Variants of a minibinder against a Deinococcus outer membrane protein

The target was an outer membrane protein beta-barrel domain-containing protein from Deinococcus, possibly just one domain of it.

Target sequence: MMNFLRNAALTALLAAGTSAGAASYIGLYSPLIGVQYQQDLDPQSALRFGAGLPLGSVGGESSSFLLSGDAAYLYRLTAGTSSYVPYLGAGLGLTAFTGTNTTLIFNAGVLLGLEYHFTDRLNTAYEFGFGPAWSPESPTVLFAPSFRVGLNYRL

Starting minibinder sequence: QRERHRRALSLIFSLASYQFFFIAVFIRFVAKQAIYLYARAERDRDGDDEERRRRRERFKKFIEKFEKKLLKLLFKMYKIYKKEYLRALRA

Backbone model:
């Protein structure tokens, strides 16, 4: 366990080090109102992390809170200078509902999106995903779509 | 036990249901933007006003038909997903 975690951490640090000079972005995303950070690894590859709160009131439990986090690997289908950049990806997510009992919902999926660059510093991304969602509280896995609109600012 | 199972499924269904709603909103937004951008591009082309109007109307009708088909497909997918959720609740 300890050697695996150390090796994974060293691999991540090496990957981050080899991305020197690659673009970084900070942004907002919806419909889970949140913030995201994207680190390009090279002209086509990127890692993205998000954290947010879904819109809407939690049902009849007034003390419930909803927190979401996600991570994704993105691969742009072009390395050119076009304003429109389609991409593929894979993502993992975790959503926590707090209240009397905490319920955890995990999701994973494949992603298909389009990045549009308004300027060198400002882009938006429109993304669809599809994959399983499940909870340790339930043996049933449901497959569901996802949708995301991101607005990114280059650091 | 069964209550935690049902609660987890209901939360998954609710989260997915929001996704169907936002996809619908996006489809409608993209259709409106496509019509607007085409009309803007047509203003700059040579031709009489009637020819430009006809081309704009044909494009608008095409986009609206495509939009309606996509929304119908999305609603069908949502109904299938809801049936699978209800089936899972009975198990």
């Amino acid at each position: 366990m300890m050697n695996f975690l150390r090796n994974a951490a060293l691999t991540a640090l090496l990957a981050a080090g080899t991305s020197a000079g690659a673009a970084s972005y900070i942004g907002l995303y919806s419909p889970l109102i949140g913030v995201q950070y994207q680190q390009d690894l090279d002209p086509q590859s990127a890692l993205r992390f998000g954290a947010g709160l879904p819109l809407g009131s939690v049902g009849g439990e007034s003390s419930s809170f909803l927190l979401s986090g996600d991570a994704a690997y993105l691969y742009r289908l072009t390395a050119g200078t076009s304003s429109y950049v389609p991409y593929l990806g894979a993502g993992l997510g975790l959503t926590a509902f707090t209240g009397t009992n905490t319920t955890l919902i995990f999701n994973a999926g494949v992603l298909l999106g389009l990045e549009y660059h308004f300027t060198d510093r400002l882009n938006t991304a429109y993304e669809f995903g599809f994959g399983p969602a499940w909870s340790p509280e339930s043996p049933t896995v449901l497959f569901a779509p996802s949708f995301r609109v991101g607005l990114n600012y280059r650091l | 036990q069964r209550e935690r199972h049902r609660r987890a499924l209901s939360l998954i269904f609710s989260l997915a249901s929001y996704q169907f709603f936002f996809i619908a909103v996006f489809i409608r937004f993209v259709a409106k933007q496509a019509i607007y951008l085409y009309a803007r591009a047509e203003r700059d082309r040579d031709g009489d006003d009637e020819e430009r109007r006809r081309r704009r109307e044909r494009f608008k009708k095409f986009i609206e038909k495509f939009e309606k088909k996509l929304l119908k497909l999305l609603f069908k997918m949502y109904k299938i997903y809801k049936k699978e959720y209800l089936r899972a609740l009975r198990a």

Every structure and binding outcome described here came from computation rather than experiment.

Introducing R4H and A8L into the binder greatly decreased its predicted affinity. Binder R4 had formed a salt bridge with target E137, while A8 had grazed target T103, I105 and the loop around S138. The variant could not be placed reliably. Histidine may have weakened the charge pairing, or leucine crowded the loop, and the starting design was retained.

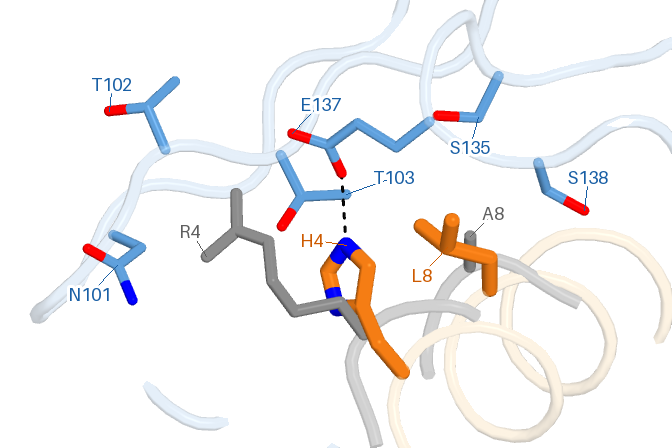
R4H and A8L, with old side chains gray and new ones orange, beside target T103, S135, E137 and S138 in blue. The close-ups each come from a single predicted structure, whose polar contacts are dashed; the discussion ignores those that don't recur across predictions.

With L11I and F22L applied, modelled binding was roughly maintained. Binder I11 met target F97, T103 and I105 as leucine had, and L22 still rested on target P31, although binder L15 lost target T95. Both sites seemed to accept another hydrophobic shape, but neither change was kept.

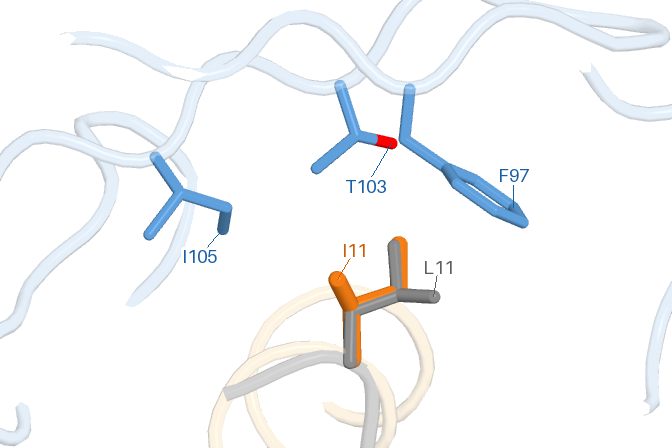
L11I beside target F97, T103 and I105.

The pair R4K and E67K made little difference to predicted binding and was set aside. Binder K4 lay against target E137 without arginine's salt bridge, suggesting that the bridge was dispensable. Position 67, on the binder's second helix, had no lasting contact with the target with either charge.

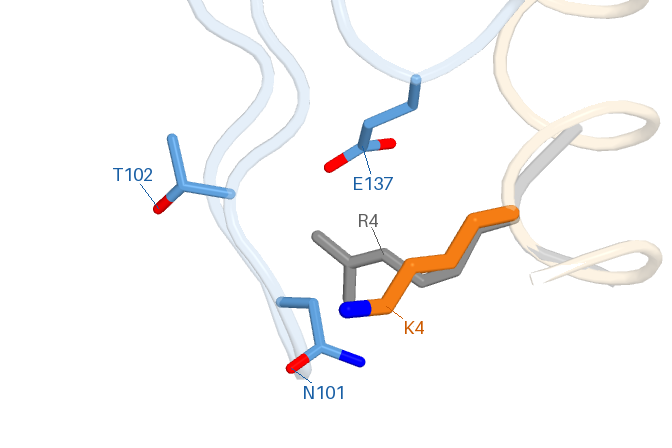
R4K with target N101, T102 and E137.

The Q1S and Y81F variant was predicted to be far better able to bind, and it became the best design so far. At the binder's tip, S1 brushed target E137, where glutamine had made no stable contact. Binder F81 covered target L142, F143 and A144 just as tyrosine had. Shedding a hydroxyl might suit that nonpolar patch, but such similar contacts did not explain the size of the gain, and neither change was tested alone.

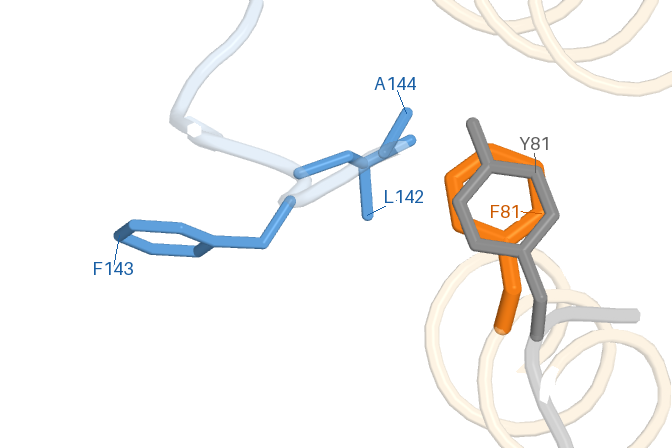
Y81F beside target L142, F143 and A144.

The F26I and E84P variant engaged the target much less strongly in the model than the best design so far. Binder F26 had nestled against the target's aromatic Y126, F128 and F147, whereas isoleucine reached only F147. Binder position 84 stayed at the fringe of the interface, but proline there could have disturbed the second helix. Either change might account for the loss, and both were dropped.

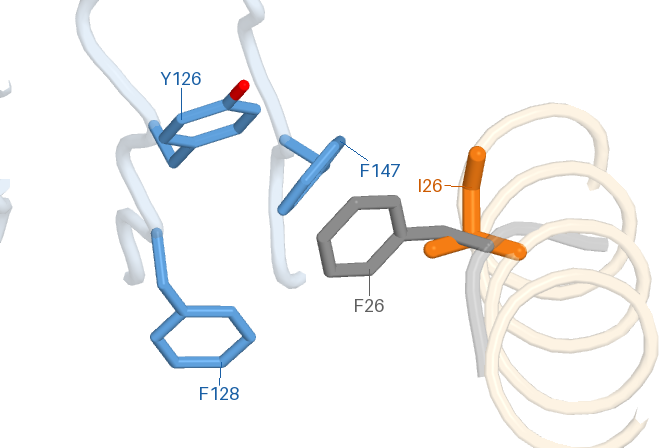
F26I with target Y126, F128 and F147.

Introducing S1D and L11I left the computed affinity about unchanged, and neither was adopted. Binder D1 gave up serine's faint contact with target E137, plausibly because like charges repel. Binder I11 kept target F97 and T103 and added I105, while L15 lost target F97, an apparently even trade.

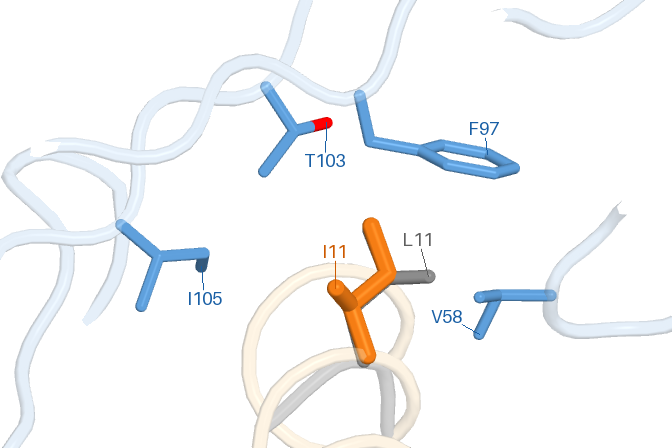
L11I among target V58, F97, T103 and I105.

With R4K and Q19L applied, predicted binding was sharply reduced, and the pair was discarded. No dependable bound arrangement emerged. Binder Q19 had lain along target P145 and S146 and hydrogen-bonded to the backbone of target F147, a bond that a leucine side chain cannot make. Since R4K had been tolerated earlier, Q19L was the likelier cause.

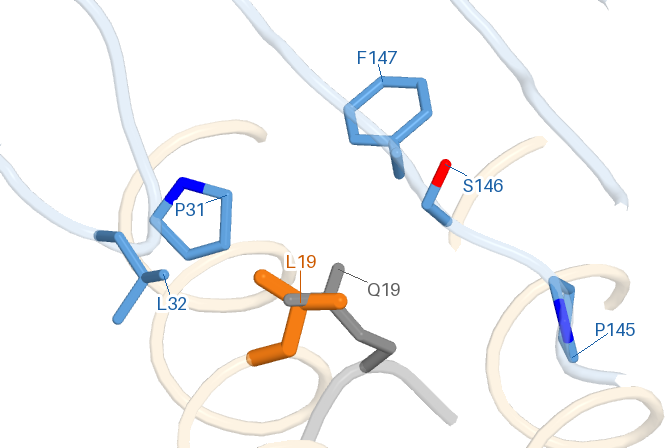
Q19L near target P145, S146 and F147.

Taken together, I12F and F26Y amounted to a large predicted loss and were not kept. Binder I12 had fitted among target I105, A133, W134 and L142, where a phenyl ring may have been too bulky. Tyrosine at binder position 26 added a hydroxyl to the ring that had faced the target's aromatic cluster. The variant's placement was too uncertain to check either effect.

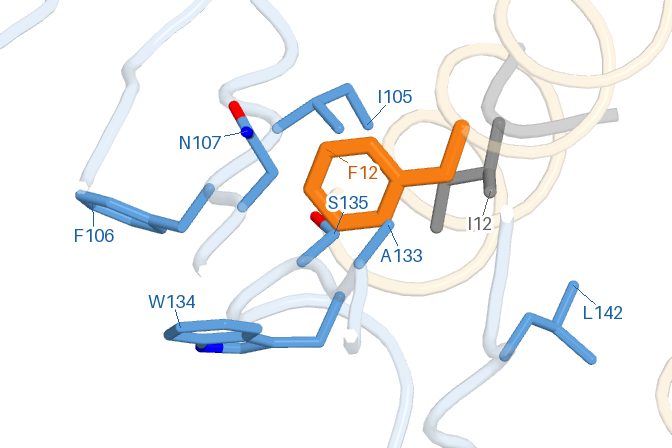
I12F, with the variant overlaid on the earlier design's pose, among target I105, A133, W134 and L142.

The A16M and F81E variant was expected to bind about as well as the best design so far, which it did not replace. Binder E81 lost target L142 and A144 but stayed against F143 and hydrogen-bonded to its backbone. Binder M16 reached L142 and A144, where alanine had only skimmed the latter, and binder E84 also settled against L142. Methionine may thus have covered the nonpolar surface that the ring vacated.

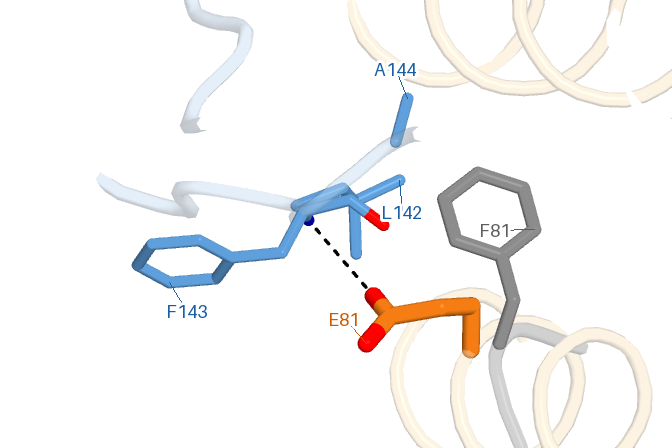
F81E beside target L142, F143 and A144.

In the model, the L11I and L86R variant engaged the target about as strongly as the best design so far and was set aside. Binder I11 again added target I105 while L15 lost target F97. Binder position 86 made no persistent contact as leucine or arginine, which probably explained why a charge was tolerated there.

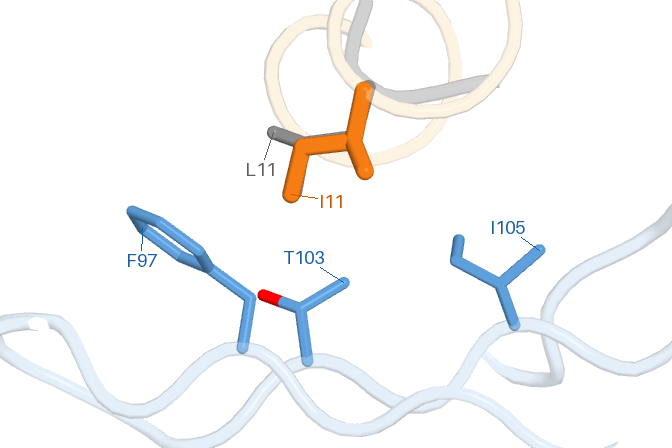
L11I with target F97, T103 and I105.

Introducing L15A and I23H decreased the predicted affinity, so neither was carried forward. Binder L15 had spanned target T95, F97 and I105, all of which alanine lost. Binder H23 kept target F147 and hydrogen-bonded to target Y126, but surrendered isoleucine's contacts with F128 and P145. The new bond and several contacts gained elsewhere apparently did not repay the lost hydrophobic packing.

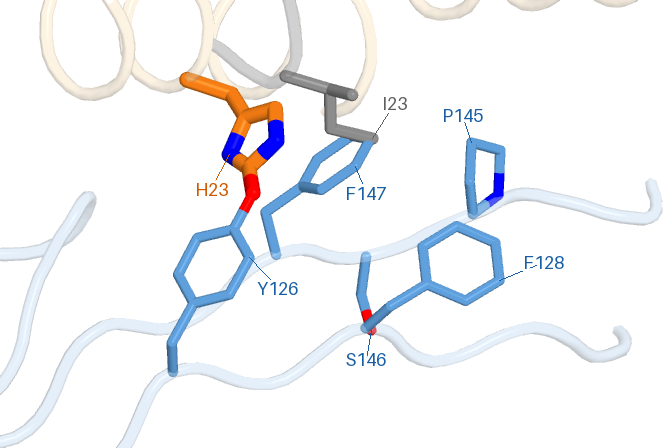
I23H among target Y126, F128, P145 and F147.

With F20P and F26R applied, modelled binding fell steeply, and both were rejected. Binder P20 lost phenylalanine's contact with target P145, and R26 left the aromatic cluster to hydrogen-bond with target S30. The binder moved, picking up target V149 and F118 while its F22 and I23 lost earlier partners. A proline within the first helix and a charge facing aromatic rings were both plausible causes.

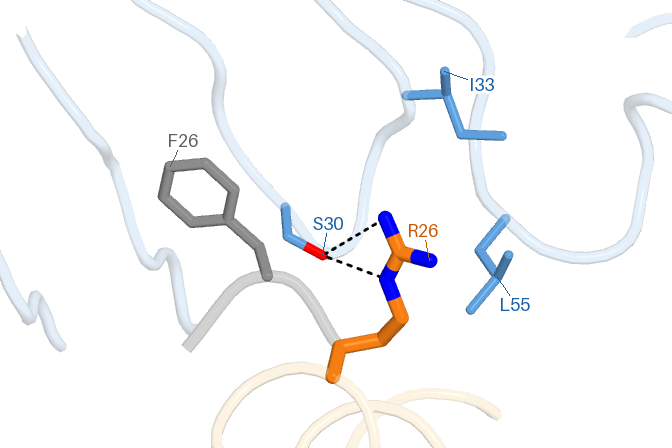
F26R, with the old binder overlaid on the new pose, near target S30, I33 and L55.

The pair R4K and Y18L was a predicted gain for binding and gave the new best design so far. Binder K4 leaned on target E137 as arginine had, and L18 gave up tyrosine's slight contact with target P31. Elsewhere, binder R7 gained a hydrogen bond to the backbone of target N101, while F81 lost target A144. The benefit may have been indirect, since contacts at the changed positions did not explain it.

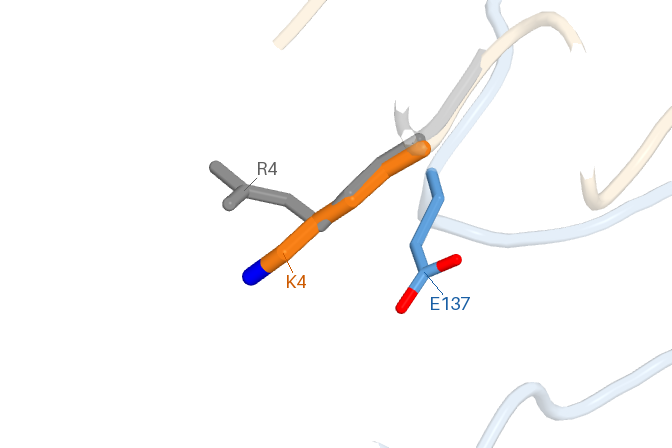
R4K beside target E137.

The A8T and A88Q variant was predicted to be less able to bind and was not kept. Binder T8 pressed on target T103 and S138, which alanine had only grazed, and binder H5 no longer lay snugly against S138. Binder Q88 traded alanine's contact with target T140 for a hydrogen bond to the backbone of target V141. Either larger side chain may have unsettled the fit around this target loop.

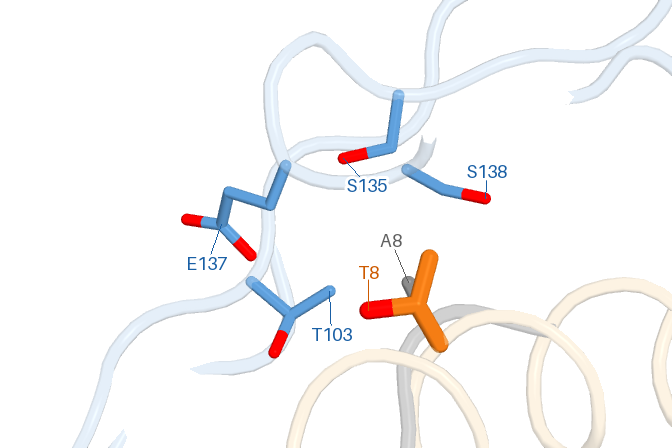
A8T with target T103, S135, E137 and S138.

The Q19S and L37D variant was computed to engage the target about as strongly as the best design so far, which was retained. Binder S19 stayed against target P145 and S146 and hydrogen-bonded to the backbone of P145 instead of F147, suggesting that a shorter polar residue could serve. Binder position 37 remained outside the interface. Binder R7 lost its bond to target N101, perhaps offset by new contacts from binder L18, F22 and F81.

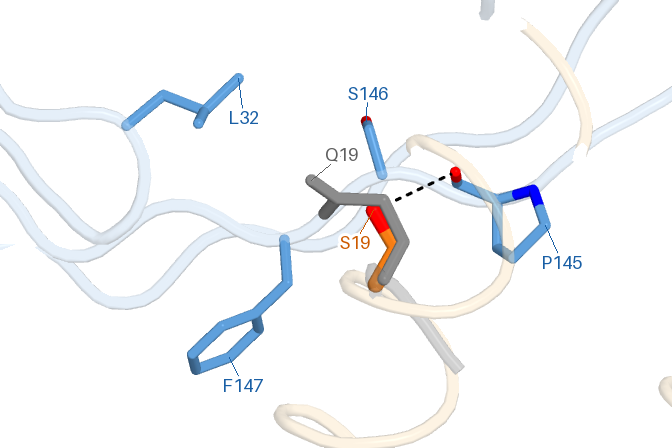
Q19S near target L32, P145, S146 and F147.

Introducing L15P and A91Q greatly decreased the predicted affinity, and both were discarded. The model found no trustworthy placement for the variant. Binder L15 had rested on target T95 and F97, whereas the terminal A91 had no regular partner. Proline was therefore the likelier cause, as it would both remove that packing and strain the first helix.

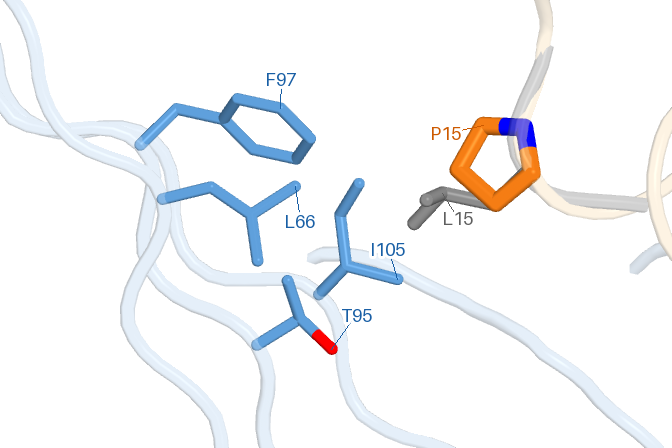
L15P, with the variant overlaid on the earlier design's pose, near target L66, T95, F97 and I105.

The best design overall carried Q1S, R4K, Y18L and Y81F. It was predicted to bind far better than the starting design, with a confidently modelled interface.

Final sequence: SREKHRRALSLIFSLASLQFFFIAVFIRFVAKQAIYLYARAERDRDGDDEERRRRRERFKKFIEKFEKKLLKLLFKMYKIFKKEYLRALRA

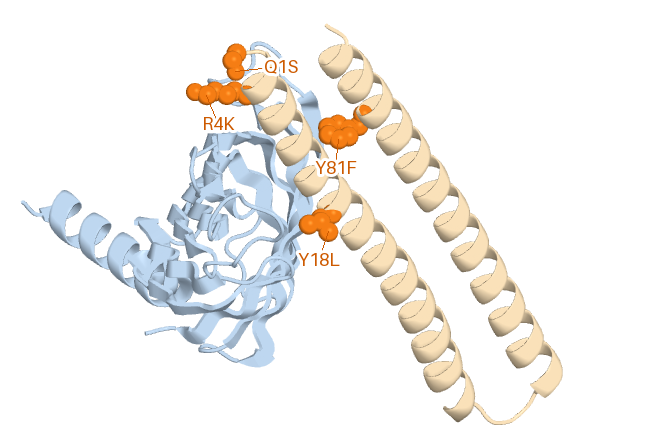
The whole final complex, with the target pale blue, the binder pale orange and side chains that differ from the start as orange spheres.

The predictions favored a binder whose first helix laid a hydrophobic face across the target's strands. Aliphatic residues at binder positions 11, 12 and 15 covered the region of target F97, I105 and W134, while binder I23 and F26 met the aromatic cluster of target Y126, F128 and F147. Between them, binder position 19 appeared to need a polar side chain, glutamine or serine, able to hydrogen-bond to the target backbone. On the second helix, binder F81 and Y85 covered target L142, though glutamate at 81 was tolerated alongside M16. Near the target's loops, the favored binder kept small alanines at 8 and 88 and made hydrogen bonds through H5 and R7, without needing a salt bridge at position 4.

The predictions disfavored variants with proline inside a helix, extra bulk at binder position 8 or 12, alanine at 15, leucine at 19, histidine at 23, or any of the tested replacements for F26. Because the changes always came in pairs, each of these preferences remained an inference.